Interviewer: The target is a type II toxin-antitoxin system HicB family antitoxin from a Chloroflexota bacterium.

Target sequence: MNPQHYSMLIQWDDEDNIYIVSIPELKLKTHGKTYDEAVKNALEVIELWLEVATSDGRPIPPPQKYVA

Starting nanobody: QVQLVESGGGLVQAGGSLRLACIASGRTVLLKMAAWFRQAPGKEREFVAAIVLESGTTYYGESVKGRFTISRDNAKNTVYLQMNRLKPEDTAVYFCAAALLLTEHPYHQEFLHFWGQGTQVTVSS

Here is the predicted structure of the unmutated complex.
Amino acid sequence: MNPQHYSMLIQWDDEDNIYIVSIPELKLKTHGKTYDEAVKNALEVIELWLEVATSDGRPIPPPQKYVA
Amino acid sequence: QVQLVESGGGLVQAGGSLRLACIASGRTVLLKMAAWFRQAPGKEREFVAAIVLESGTTYYGESVKGRFTISRDNAKNTVYLQMNRLKPEDTAVYFCAAALLLTEHPYHQEFLHFWGQGTQVTVSS
Repeated sequence: MNPQHYSMLIQWDDEDNIYIVSIPELKLKTHGKTYDEAVKNALEVIELWLEVATSDGRPIPPPQKYVA
Repeated sequence: QVQLVESGGGLVQAGGSLRLACIASGRTVLLKMAAWFRQAPGKEREFVAAIVLESGTTYYGESVKGRFTISRDNAKNTVYLQMNRLKPEDTAVYFCAAALLLTEHPYHQEFLHFWGQGTQVTVSS
């Protein structure tokens, strides 16, 4: 699985002044203080999660494809 | 797989102490943080404590600060919660959780990526 193919929803959180990134296919979230940091952390958490899931033989949800 | 199993829960009188353990198995080298949350009946899950596994840096919820101590033994893949001066309001199911990335906002349960099944703690008066 290519981590860059997973969906990201990036939202500003006024409470903590951070960007929260949701990865819906994997039900993961992370954050960053900037947009760039949030995306970087999201890619890292996807990669690590996929490594765990692969070592377990756990089913890996596929990335959602764009549909026009 | 990363699996987290809690133990050490039970019934204890107010003012007493209890020590919870969370044993991690699987790809535990990938974990960066561990945390304890708790949930009383009818309430939302509440942050209790967190620890950065490499450095030992700790975070505590206001309601437990000074009474609870989180610690880890990395050689045993185990995280502990020492609970002292227990009160009836500490009664809850206690969950161990772990994260793949460090966060300075561990009270956001959504930043914890793996969860145990929980252990019941009951504090009687």

Designer: The structures here are computed, and every statement about binding is a prediction drawn from a modelled interface rather than a measurement.

Interviewer: Numbering each chain sequentially, we begin with L101A in the nanobody's CDR3. What does that leucine touch, and how does the variant fare?

Designer: It rests against N41, E44 and V45 on a target helix. With alanine, predicted affinity is far lower. A101 only grazes V45, and the neighbouring binder residue L100 loses its own contact there. A methyl group is probably too short to fill the space.

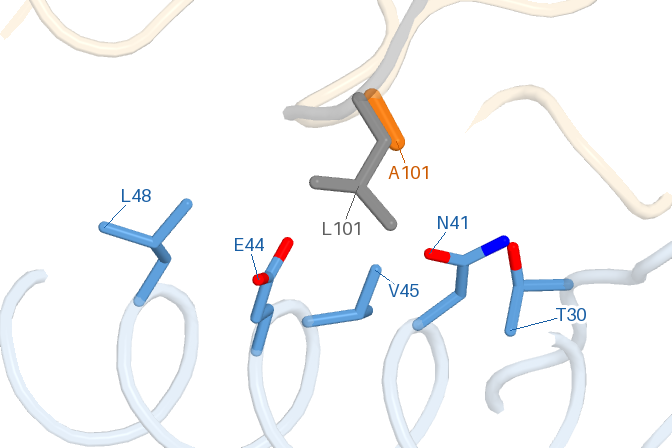
L101A near target T30, N41, E44, V45 and L48, with the old side chain gray, the new one orange and target residues blue. Throughout, dashed lines are the polar contacts of just the one model drawn; the text goes by what most predictions agree on, which may be fewer bonds.

Interviewer: What about Y107A/F114Y, both in CDR3?

Designer: Y107 lies against target D16 and hydrogen-bonds to it, while F114 leans on target V52. Predicted affinity is higher, so this becomes the incumbent. A107 makes no lasting contact, Y114 just brushes target W49 and V52, and the binder's V2 leaves V52. These contacts don't explain the gain, and neither change can be credited alone.

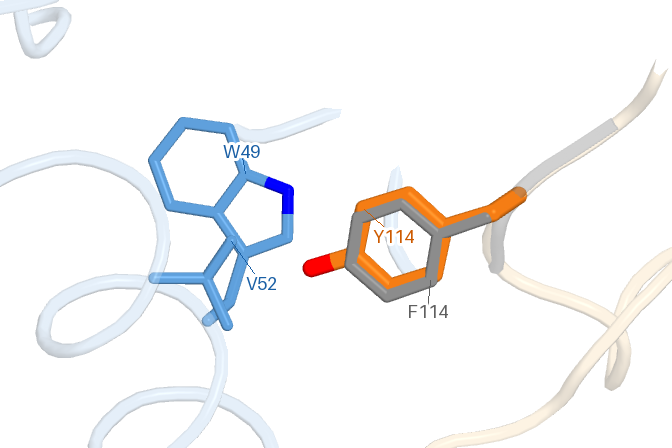
F114Y beside target W49 and V52.

Interviewer: Back at position 101, how does L101F do?

Designer: It replaces the leucine lying on target N41, E44 and V45 with an aromatic ring. Predicted affinity falls sharply, and the variant cannot be placed reliably on the target. Taken with the alanine result, this suggests a site that suits leucine's size and branched shape.

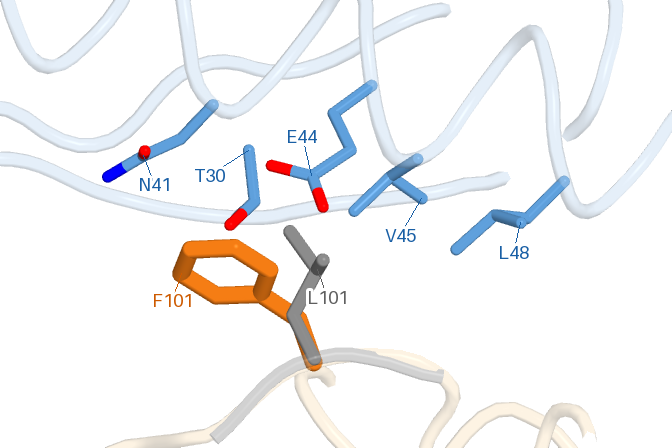
L101F among target T30, N41, E44, V45 and L48.

Interviewer: And F111L, further along CDR3?

Designer: F111 covers a patch of target strands made of I18, I20, K29, T30 and H31. The variant has much lower predicted affinity. Leucine keeps K29, T30 and H31 but misses both isoleucines, which likely costs hydrophobic burial. A new hydrogen bond from binder H108 to target D13 does not make up for it.

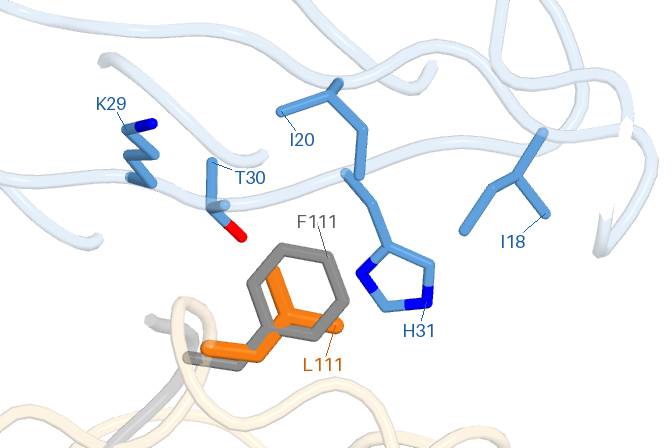
F111L with target I18, I20, K29, T30 and H31.

Interviewer: What happens with F111M?

Designer: A flexible, unbranched side chain takes the place of the ring on that same patch. Predicted affinity is again far below the incumbent's. No dependable bound structure emerges, so I can only infer that greasiness is not enough and the ring's shape matters.

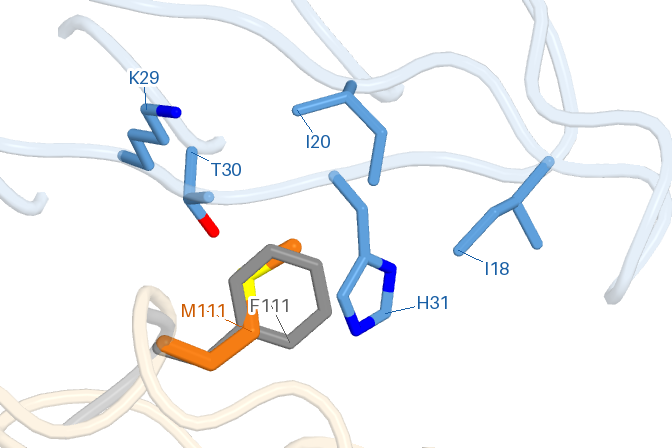
F111M beside target I18, I20, K29, T30 and H31.

Interviewer: Next is H105Y, also in CDR3.

Designer: The histidine sits against target D16 and I18. Tyrosine gives higher predicted affinity, and the change is carried forward. Y105 keeps both neighbours and also reaches target H31, so the larger ring plausibly covers more of the strand surface.

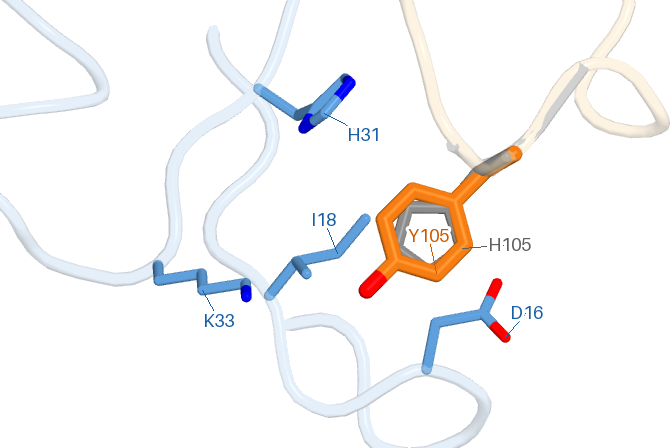
H105Y near target D16, I18, H31 and K33.

Interviewer: How about E110L/F111Y?

Designer: E110 lies alongside target K29, and F111 spans the patch from I18 and I20 across to H31. Predicted affinity drops a long way, with no trustworthy arrangement of the complex. The pair removes a negative charge near a lysine and adds a hydroxyl to the ring, but this variant cannot separate their effects.

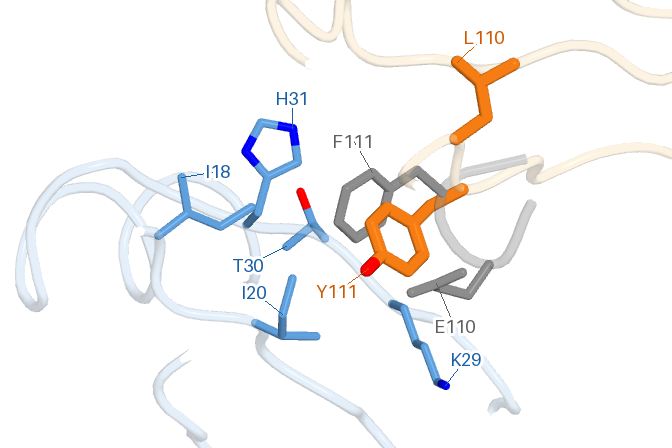
E110L/F111Y with target I18, I20, K29, T30 and H31.

Interviewer: What does H108F do?

Designer: H108, in CDR3, hydrogen-bonds to D16 in an acidic loop of the target. With phenylalanine, predicted affinity is much lower, and the binder's position is uncertain. A nonpolar ring cannot supply that hydrogen bond and is probably a poor neighbour for carboxylates.

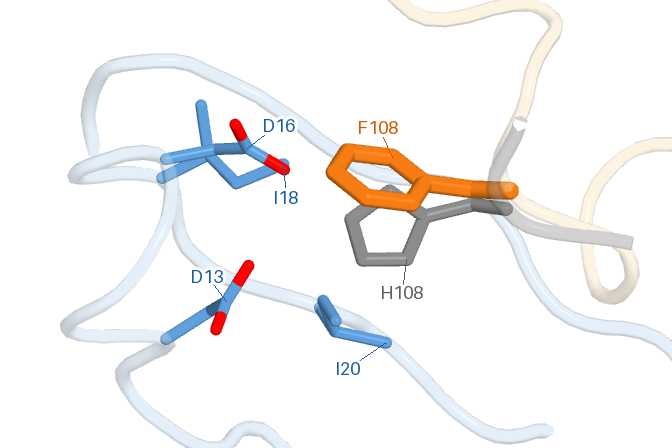
H108F laid onto the earlier design's pose, near target D13, D16, I18 and I20.

Interviewer: Then comes F111S/Y114S.

Designer: F111 fills the strand patch, while Y114 skims target W49 and V52. Exchanging both for serine leaves predicted affinity far lower and the binding mode unresolved. Losing the ring at 111 is a likely contributor, given the other substitutions there, though the two changes come together.

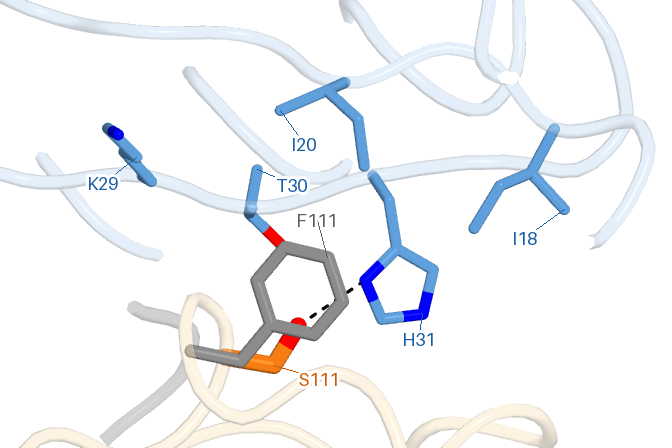
F111S beside target I18, I20, K29, T30 and H31.

Interviewer: And H108R?

Designer: Again the starting point is the histidine bonded to target D16. Predicted affinity is higher, making this the new incumbent. R108 forms salt bridges with target D13, E15 and D16 and lies against E15, while binder Y114 settles onto target V52. Arginine's long reach and positive charge seem well matched to this cluster of acids.

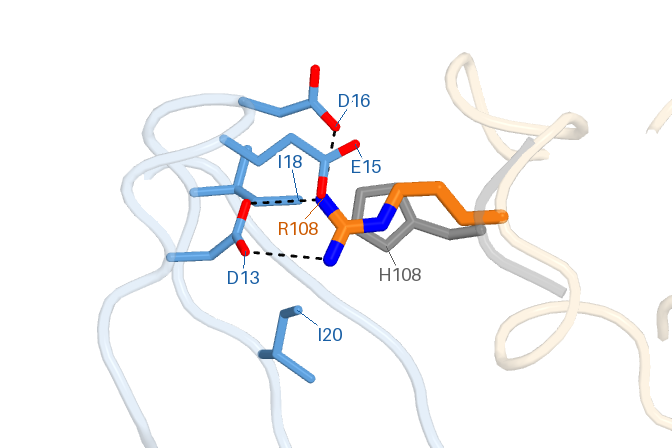
H108R with target D13, E15, D16, I18 and I20.

Interviewer: Where does T103I take us?

Designer: This CDR3 threonine touches target H31 and hydrogen-bonds to it. Isoleucine brings a steep fall in predicted affinity. I103 hardly meets H31, and although binder E104 now contacts that histidine and binder R27 reaches target V52, they do not compensate. Both side chains are beta-branched, so the missing hydroxyl is a likely cause, perhaps along with the extra bulk.

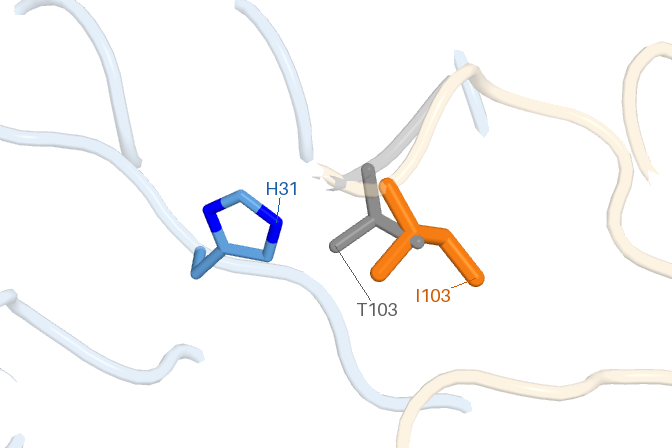
T103I next to target H31.

Interviewer: What about K32L/F111I?

Designer: K32, in CDR1, makes glancing contact with target L48, and F111 still occupies the strand patch. Predicted affinity is far lower for the pair. L32 has no consistent partner, and I111 keeps target K29, T30 and H31 but loses I18 and I20. Binder H113 also leaves target L28, while binder Y114 and the backbone of Q1 let go of target V52. The loss at the isoleucines echoes F111L, but K32L may contribute too.

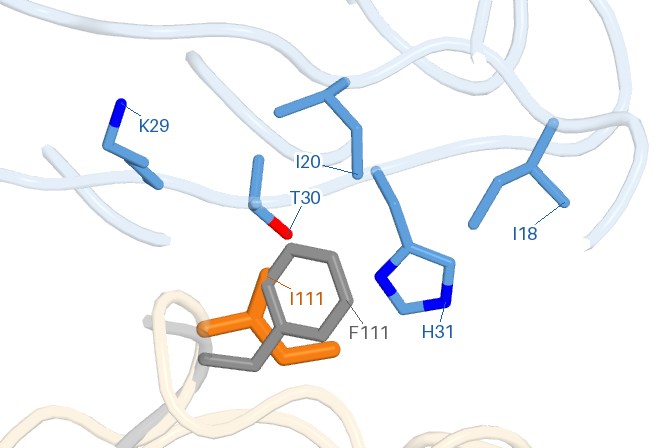
F111I among target I18, I20, K29, T30 and H31.

Interviewer: How does F111Y behave on its own?

Designer: It adds only a hydroxyl to the ring that covers target I18, I20, K29, T30 and H31. The result is much lower predicted affinity. Y111 loses both isoleucines, and new contacts from binder V2 and R27 to target V52 do not rescue it. The hydroxyl may fit poorly against that nonpolar surface, so aromaticity alone appears insufficient. The earlier E110L/F111Y result therefore need not reflect any harm from E110L.

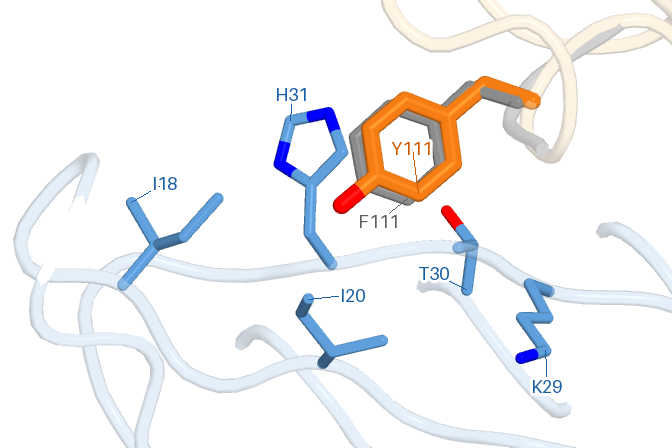
F111Y with target I18, I20, K29, T30 and H31.

Interviewer: And Y114N?

Designer: In the incumbent, Y114 rests on V52 in the target helix. Predicted affinity is lower with asparagine. N114 holds no stable contact, and binder Q1 loses both its backbone hydrogen bond to V52 and its contact with target R58, although binder V2 moves onto V52. A short polar side chain probably cannot cover the valine as a ring does.

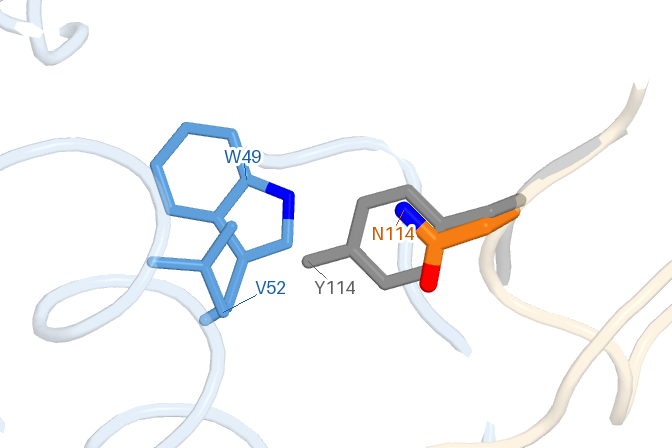
Y114N near target W49 and V52.

Interviewer: What of Y114S alone?

Designer: It removes the same ring from target V52, and predicted affinity also goes down. S114 stays clear of the target, and binder Q1 again loses its backbone bond to V52. The ring may help hold the nanobody's N-terminus against the helix. This drop is milder than with F111S/Y114S, which points to position 111 there, although the incumbent has changed since.

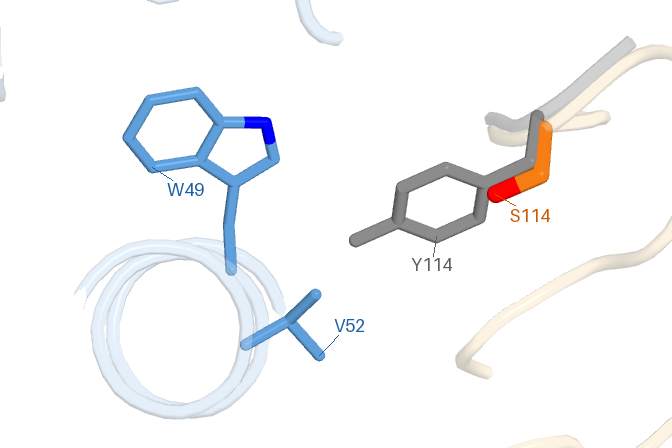
Y114S beside target W49 and V52.

Interviewer: How does R108S compare?

Designer: R108 makes the salt bridges to target D13, E15 and D16. Serine leaves predicted affinity far lower, and the complex has no convincing pose. Serine can hydrogen-bond, but it is uncharged and probably too short to reach the acids as histidine and arginine do.

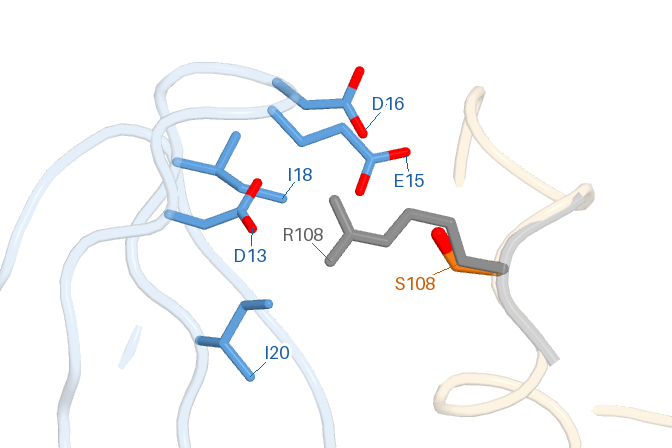
R108S laid onto the earlier design's pose, near target D13, E15, D16, I18 and I20.

Interviewer: Which design comes out best overall?

Designer: The one carrying H105Y/Y107A/H108R/F114Y. Its predicted affinity is far higher than the starting nanobody's, and its interface is modelled with confidence.

Final sequence: QVQLVESGGGLVQAGGSLRLACIASGRTVLLKMAAWFRQAPGKEREFVAAIVLESGTTYYGESVKGRFTISRDNAKNTVYLQMNRLKPEDTAVYFCAAALLLTEYPARQEFLHYWGQGTQVTVSS

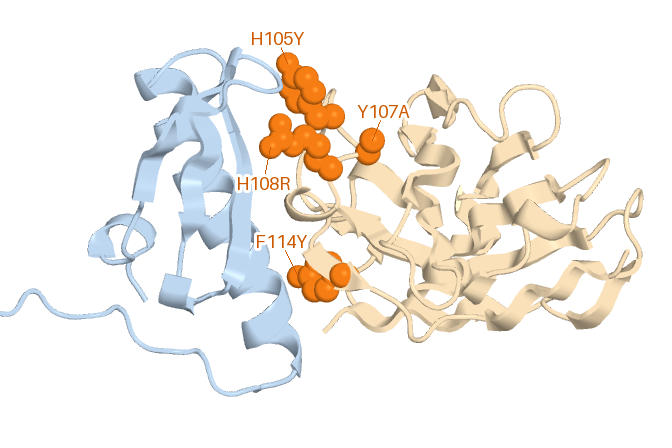
The whole final complex, with the target pale blue, the binder pale orange and the side chains that differ from the start as orange spheres.

Interviewer: So what does this target want from a binder?

Designer: The predictions favor a CDR3 that matches the target's strands, acidic loop and helix together. On the strands, they favor phenylalanine at 111 to reach target I18 and I20, with tyrosine at 105 and a hydrogen-bonding threonine at 103 meeting target H31. The acidic patch of D13, E15 and D16 is best served by a long, positive arginine at 108. On the helix, leucine at 101 fits against N41, E44 and V45, and an aromatic ring at 114 covers V52.

Other binder contacts persist without being tested by substitution: L100 on target V45, L48 and W49, H113 on L28 and the K29 backbone, R27 and L30 at E51, and Q1 at D56.

The predictions argue against alanine or phenylalanine at 101, isoleucine at 103, a nonpolar or very short side chain at 108, and small polar residues at 114. Above all, they favor leaving F111 alone, since every variant that replaces it, even with tyrosine, has far lower predicted affinity.